Designing a nanobody against an Erythrobacter aureus DUF2383 domain-containing protein

Target sequence: MQIDRLRKLVDDKASHLDGLAETALALGDQKIAEKLCQRAENLRRIEPRLVNLKEAPPAEGGTGHSRNPDDEEVAMREVYLIALEDLHRIENGRLQNPERAVQMRKVVQKVRTLYALTLQES

Starting nanobody, numbered sequentially along the chain: QVQLVESGGGVVQAGGSLRLSCAASGSTFRTYAFAWYRQAPGNVRRLVAAIISSGRILNYEDSVRGRFTISRDNAENTVSLQMNSLKPEDTAIYYCNVLYVDSSRGKAYSSWGQGTQVTVSS

Folding the sequences together gives this model.
Amino acid sequence: MQIDRLRKLVDDKASHLDGLAETALALGDQKIAEKLCQRAENLRRIEPRLVNLKEAPPAEGGTGHSRNPDDEEVAMREVYLIALEDLHRIENGRLQNPERAVQMRKVVQKVRTLYALTLQES
Amino acid sequence: QVQLVESGGGVVQAGGSLRLSCAASGSTFRTYAFAWYRQAPGNVRRLVAAIISSGRILNYEDSVRGRFTISRDNAENTVSLQMNSLKPEDTAIYYCNVLYVDSSRGKAYSSWGQGTQVTVSS
Repeated sequence: MQIDRLRKLVDDKASHLDGLAETALALGDQKIAEKLCQRAENLRRIEPRLVNLKEAPPAEGGTGHSRNPDDEEVAMREVYLIALEDLHRIENGRLQNPERAVQMRKVVQKVRTLYALTLQES
Repeated sequence: QVQLVESGGGVVQAGGSLRLSCAASGSTFRTYAFAWYRQAPGNVRRLVAAIISSGRILNYEDSVRGRFTISRDNAENTVSLQMNSLKPEDTAIYYCNVLYVDSSRGKAYSSWGQGTQVTVSS
């Protein structure tokens, strides 16, 4: 399913951000490395919640889990951009796949809705 | 927050050796990387060496390559810097840095040690 593909792309992005953090550390820029690690962690925390794209924000204080709305907004924006990039590749690649494009458009629209909700909460 | 305890600094003759050690302590954290930095009088703090949690060394400063060895002990959350063939220009305050993730908060942080003086006399 295209959700499973999006989850993989999000995990791949988190791994790429880890690689960028390592590069920043090798250059001695610990502040940028910390920010890149934060972005990767945010994606890793949001990735399991993409399973059905119906997750509501966690209830306040009830589970002991810590939640930062700004981090969720940034992470959801990154997920949306990942989904948009993949849809662009499907629609504009050498190998056309109309059924895959339709499925990914539905995923993109759902992710866009979730992203819009994070903007209202922040 | 992770606390760092550095040890092993001191005064040594040129050509000698020192081993710096840095132990990280704190609850519920995952280390991402350790690094050693140094700051000579009148200069900015600069990276000496960095190592990630897997044990892969990310970089050595050119002037120490072949003379210094960074290593870590995953079980003890400790990073060490073996410094051989010391030169007067290695005289500096050496700082340990850790980049870590607090999984309960989903936050990336960095912490610095207090610094340990290394003085190499000619």

All structures and binding outcomes here are computed predictions, not assay results.

1. The predicted effect of Tyr109Lys and Ser110Asn on binding, judged against the starting design, is an improvement. In CDR3, Ser110 hydrogen-bonds to the target's Glu34. The longer Asn keeps that link, adds a backbone bond to Glu34, and reaches the target's Gln30, packing against it and bonding to its backbone. Position 109 only grazes Glu34 either way, so Asn110 is the likelier contributor. Both mutations carry forward.

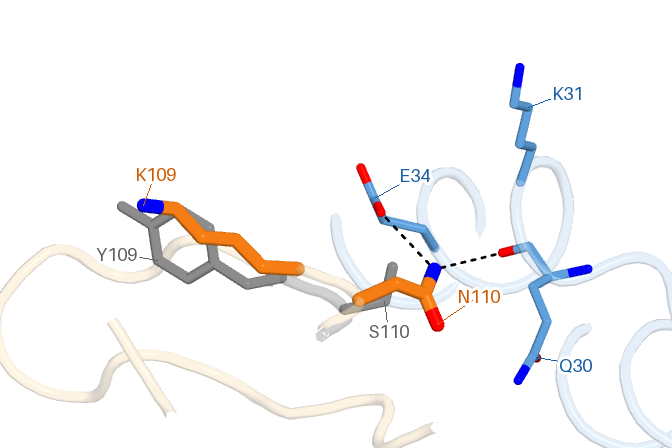
Ser110Asn and Tyr109Lys near target Gln30, Lys31 and Glu34, with old side chains gray, new ones orange and target residues blue. Only one of the repeated predictions is pictured each time, with dashes for its possible hydrogen bonds; a bond that most other predictions lack is treated as absent in the text.

2. With Ala33Trp and Arg56Gly, the interface is predicted to become far weaker than in the best design so far. No reliable pose emerges. Ala33 in CDR1 sits just beside the target's Leu25, where tryptophan may not fit, while glycine removes the CDR2 side chain that forms a salt bridge with the target's Glu22. Either could be responsible.

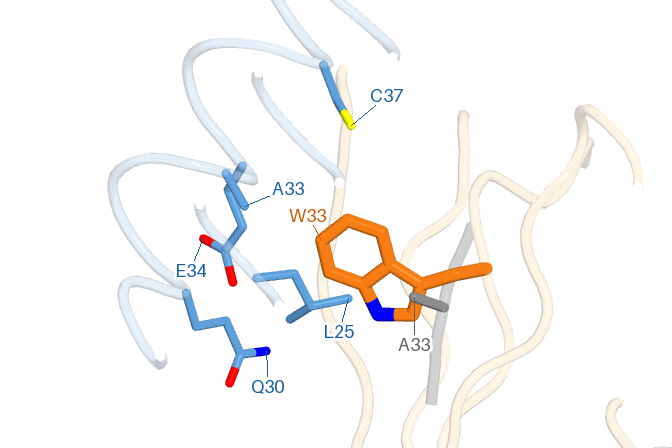
Ala33Trp with target Leu25, Gln30, Ala33, Glu34 and Cys37.

3. The mutant with Leu58Phe and Ser103Tyr is a much weaker predicted binder than the best design so far. Leu58 in CDR2 rests on the target's Glu22, Leu25 and Ala26, and the rigid Phe ring loses Glu22. Tyr103 in CDR3 gains a backbone hydrogen bond to the target's Arg45. Other bonds form too, but the binder's Tyr37 and Asn59 lose theirs to the target backbone, and its Arg30 nears the like-charged target Arg44. The added bulk may shift the whole binder.

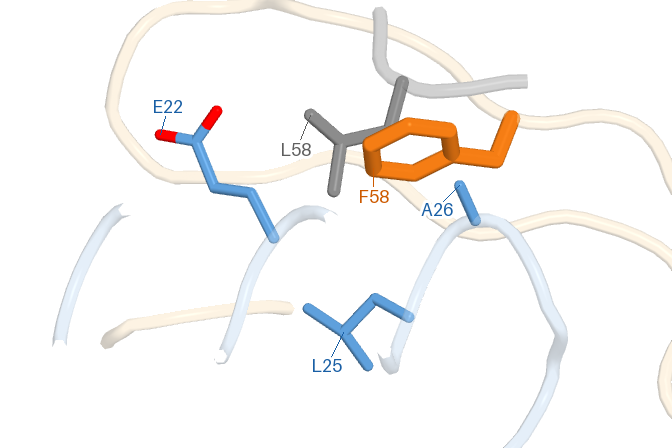
Leu58Phe with target Glu22, Leu25 and Ala26.

4. Ile52Met with Lys107Gln probably binds more loosely than the best design so far, according to the prediction. Met52 in CDR2 packs against the target's Glu22 just as Ile does. The clearer change is in CDR3, where neutral Gln cannot replace the salt bridge from Lys107 to the target's Asp71. The binder's Leu99 also slips off target Cys37, and Asn110 loses its backbone bond to target Glu34.

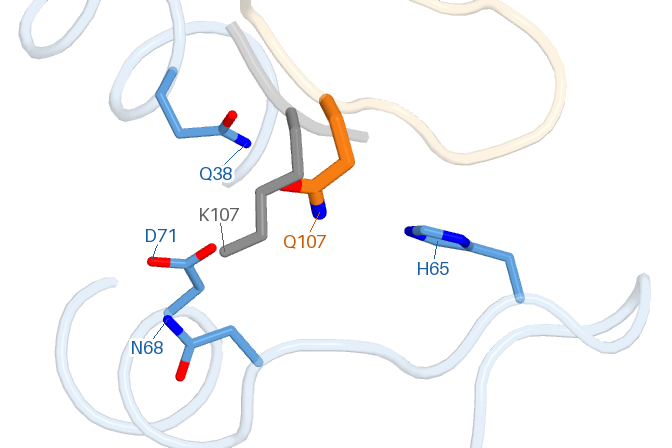
Lys107Gln with target Gln38, His65, Asn68 and Asp71.

5. As a result of Arg30Val and Ser104Pro, predicted affinity falls sharply, and the model cannot place the binder with confidence. Valine gives up the salt bridge from Arg30 in CDR1 to the target's Glu41. Ser104 only brushes the target's Arg45 and Ser66, but proline restricts the backbone and could distort CDR3.

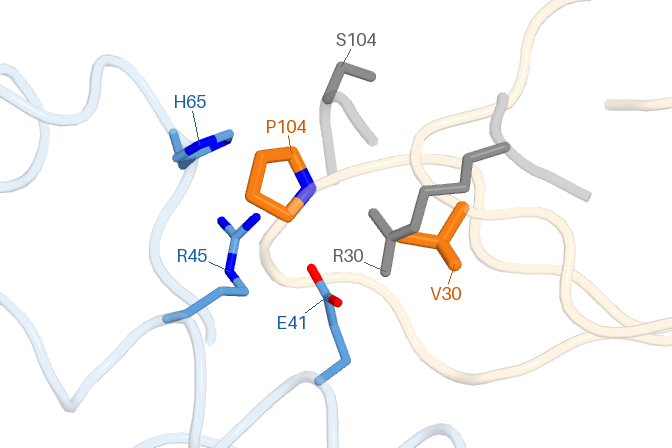
Ser104Pro and Arg30Val laid onto the earlier design's pose, with target Glu41, Arg45 and His65.

6. The effect of Ile52Thr and Asn110Ser, judged against the best design so far, is a reduction in predicted binding. Thr52 still packs on the target's Glu22. The shorter Ser110 keeps its backbone bond to target Glu34, but loses the side-chain bond to that residue and the bond to the backbone of target Gln30. In the binder's framework, Trp112 leaves Gln30 and Tyr37 loses its bond to target Gly28, suggesting that this edge of the interface loosens.

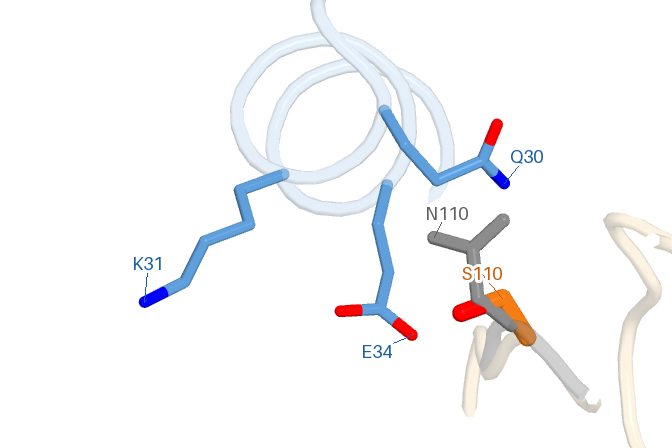
Asn110Ser with target Gln30, Lys31 and Glu34.

7. With Arg105Asp and Asn110Ser, the modelled interface becomes weaker. Position 105 in CDR3 barely meets the target's Arg45 with either charge. Ser110 bonds to target Gln30 this time but no longer to Glu34, while the binder's Trp112 and Leu99 lose packing on Gln30 and Cys37. Two weaker mutants sharing Ser110 suggest that serine serves this spot poorly, though neither tests it alone.

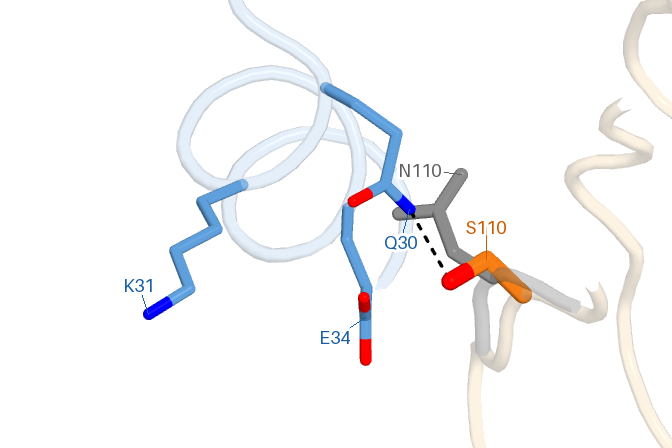
Asn110Ser, from the mutant that also carries Arg105Asp, with target Gln30, Lys31 and Glu34.

8. The mutant with Leu99Met and Ser104Thr comes out as a far weaker predicted binder than the best design so far. Leu99 in CDR3 covers a largely nonpolar patch formed by the target's Leu25, Ala33, Glu34 and Cys37. Methionine is also hydrophobic, but unbranched and more flexible, and it loses Cys37. Thr104 stays peripheral. Shape at 99 may matter, though this small contact change does not fully explain so large a drop.

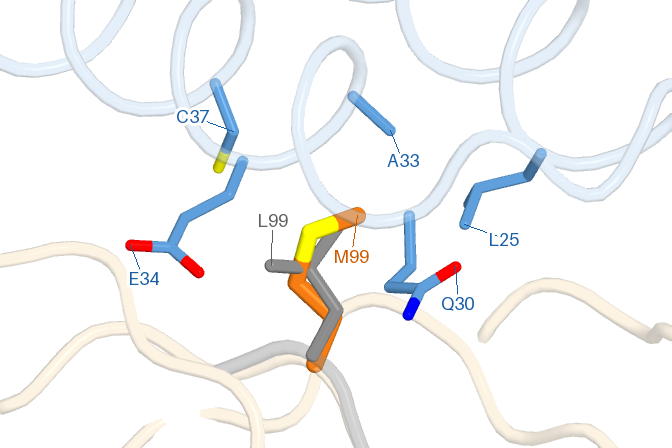
Leu99Met with target Leu25, Gln30, Ala33, Glu34 and Cys37.

9. Arg30Lys with Ala50Val is probably indistinguishable in predicted binding from the best design so far, and is not kept. Lys30 retains the positive charge but makes no lasting contact, so the salt bridge to target Glu41 goes. Val50 in CDR2 reaches the target's Leu25, while the binder's Leu58 comes off target Ala26. The gains and losses may cancel, or the salt bridge may count for little.

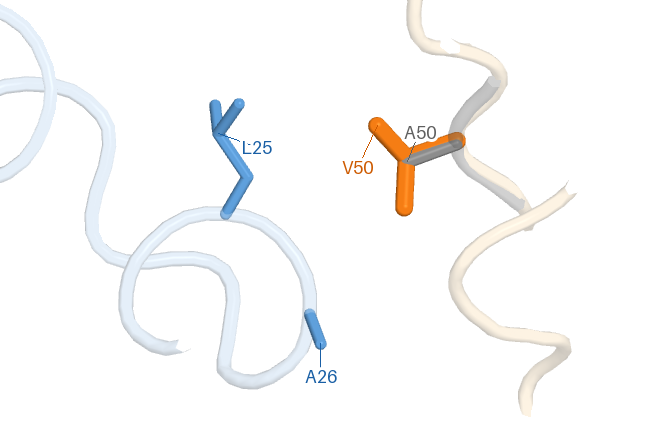
Ala50Val with target Leu25 and Ala26.

10. As a result of Arg30Gln and Ser104Gly, some predicted affinity is lost. The binder's Gln30 cannot form the salt bridge to target Glu41, and Gly104 merely skims target Arg45. The previous mutant loses the same bridge with no net cost, so other factors may be involved, such as the missing charge, a floppier CDR3, or the absence of Val50's packing.

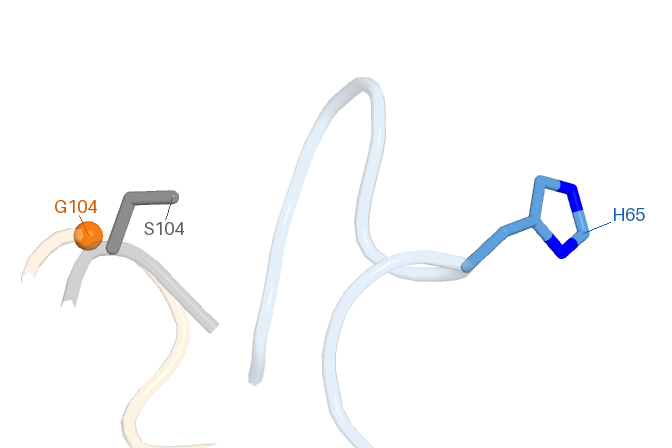
Ser104Gly with target His65.

11. The predicted effect of Leu99Ala and Lys109Tyr on binding is a large reduction, with no dependable pose. Alanine is too short to cover the target patch around Leu25 and Cys37, and would probably leave a gap. Tyr109 is present in the starting design, which does dock, so the loss of leucine is the stronger suspect.

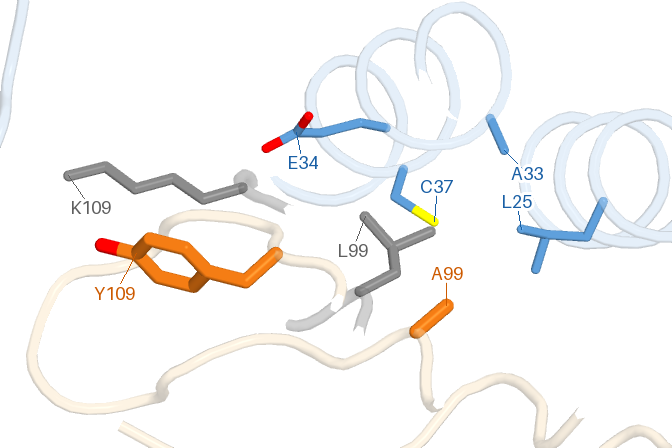
Leu99Ala and Lys109Tyr with target Leu25, Ala33, Glu34 and Cys37.

12. With Ile52Arg and Asn110Thr, the interface is predicted to become stronger. Ile52 only packs against the target's Glu22, whereas arginine packs, adds a salt bridge, and hydrogen-bonds to the backbone of target Gly19. The binder's Tyr32 and Ala33 also close in on Glu22, although Arg56 gives up its own bridge there and Leu47 and Leu58 lose some packing. Thr110 drops the bond to the backbone of target Gln30, but stays bonded to Glu34 and packs on both, plausibly helped by its methyl group. Either mutation may contribute, and both enter the best design so far.

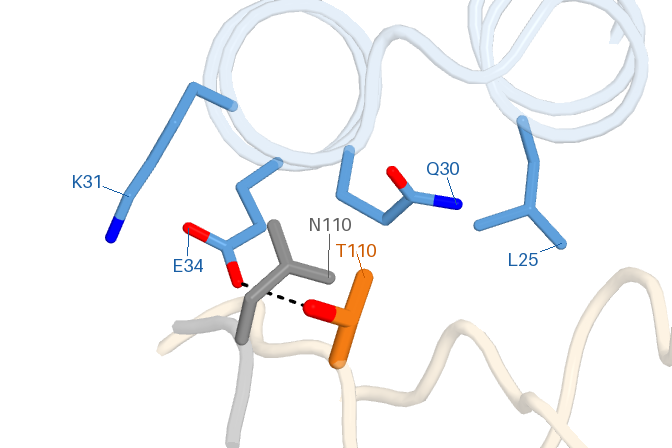
Asn110Thr with target Leu25, Gln30, Lys31 and Glu34.

13. The mutant with Ser53Thr and Arg105Tyr is a weaker predicted binder than the best design so far. Thr53 in CDR2 keeps serine's hydrogen bonds to target Glu22, and Tyr105 hardly reaches target His65. Nearby, though, the binder's Tyr32 loses its packing on Glu22, Ala33 its backbone bond to Glu22, and Arg52 its bond to target Gly19. The extra methyl may crowd this cluster, and a new bond from Tyr32 to target Arg44 apparently does not compensate.

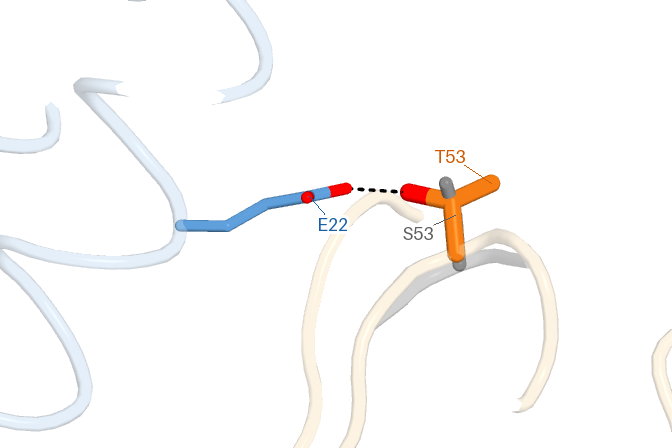
Ser53Thr with target Glu22.

14. Phe34Tyr with Lys109Ser is probably level with the best design so far in predicted binding, and is not kept. Position 34 in CDR1 only grazes the target's Leu25, and the added hydroxyl finds no partner on the target. Ser109 is as marginal to target Glu34 as lysine is. Both sites seem too peripheral for these mutations to matter much.

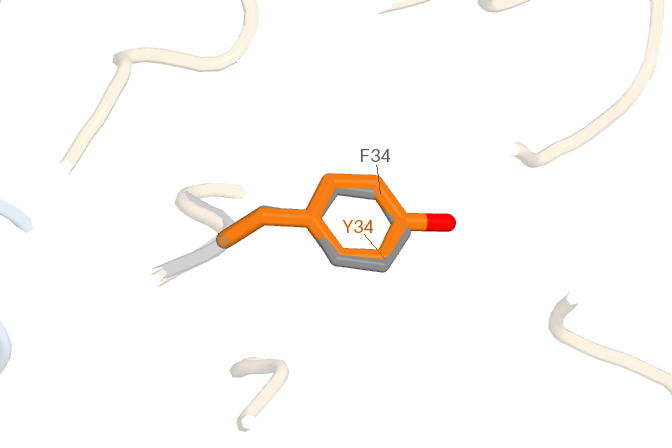
Phe34Tyr, with no target residue close enough to be drawn.

15. As a result of Leu58Gly and Leu99Thr, predicted affinity drops steeply. Gly58 has no side chain to rest on the target's Glu22 and Ala26. Leu99 now spans the target's Ala21, Leu25, Ala33 and Cys37, but the smaller, polar Thr reaches only Cys37. The binder's Tyr32 and Ala33 also pull away from Glu22. Stripping hydrophobic packing from both sites probably explains the drop.

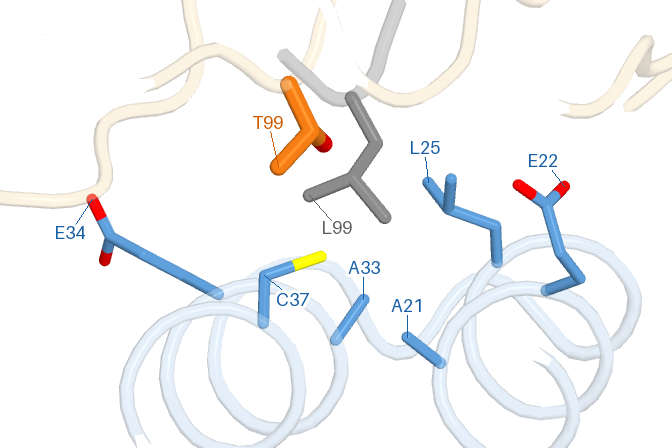
Leu99Thr with target Ala21, Glu22, Leu25, Ala33, Glu34 and Cys37.

The best design overall is mutant 12, which differs from the start by Ile52Arg, Tyr109Lys and Ser110Thr. It is predicted to bind far better than the starting design, with moderate confidence in the modelled interface.

Final sequence: QVQLVESGGGVVQAGGSLRLSCAASGSTFRTYAFAWYRQAPGNVRRLVAAIRSSGRILNYEDSVRGRFTISRDNAENTVSLQMNSLKPEDTAIYYCNVLYVDSSRGKAKTSWGQGTQVTVSS

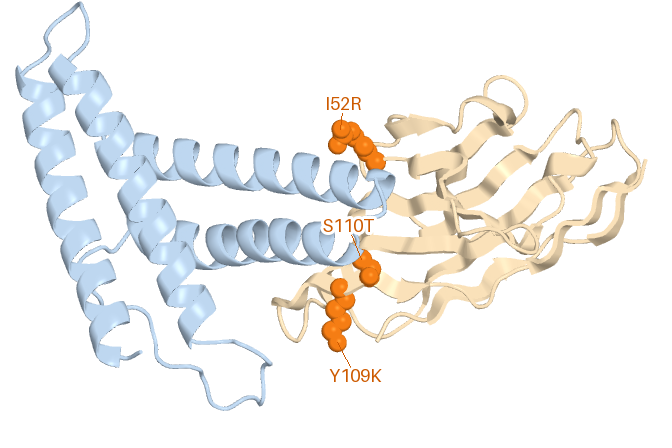
The final complex, with the target pale blue, the binder pale orange and side chains that differ from the start as orange spheres.

What does this target want from a binder? Since mutations come in pairs, the lessons for single positions are inferences. The predictions favor a branched hydrophobic side chain at binder position 99, covering the target's helical patch around Leu25 and Cys37: every mutant that replaces Leu99 fares far worse, as do both that replace Leu58. Around the target's Glu22, they favor a long, positive Arg52 and a small Ser53 donating hydrogen bonds, with the binder's Tyr32 and Ala33 close by. At 110, they favor Thr or Asn over Ser, to engage the target's Gln30 and Glu34 together. The binder's Tyr37 and Trp112 support that edge, while the backbone of Gly106 and Ala108 bonds to target Gln38.

The predictions argue against extra bulk at binder positions 33, 53 and 58, against shrinking either leucine, and more tentatively against proline or glycine at 104 and removing the positive charge at 30 or 107. Conservative swaps at 34 and 50, and serine at 109, appear tolerated but bring no net predicted gain in the pairs tried.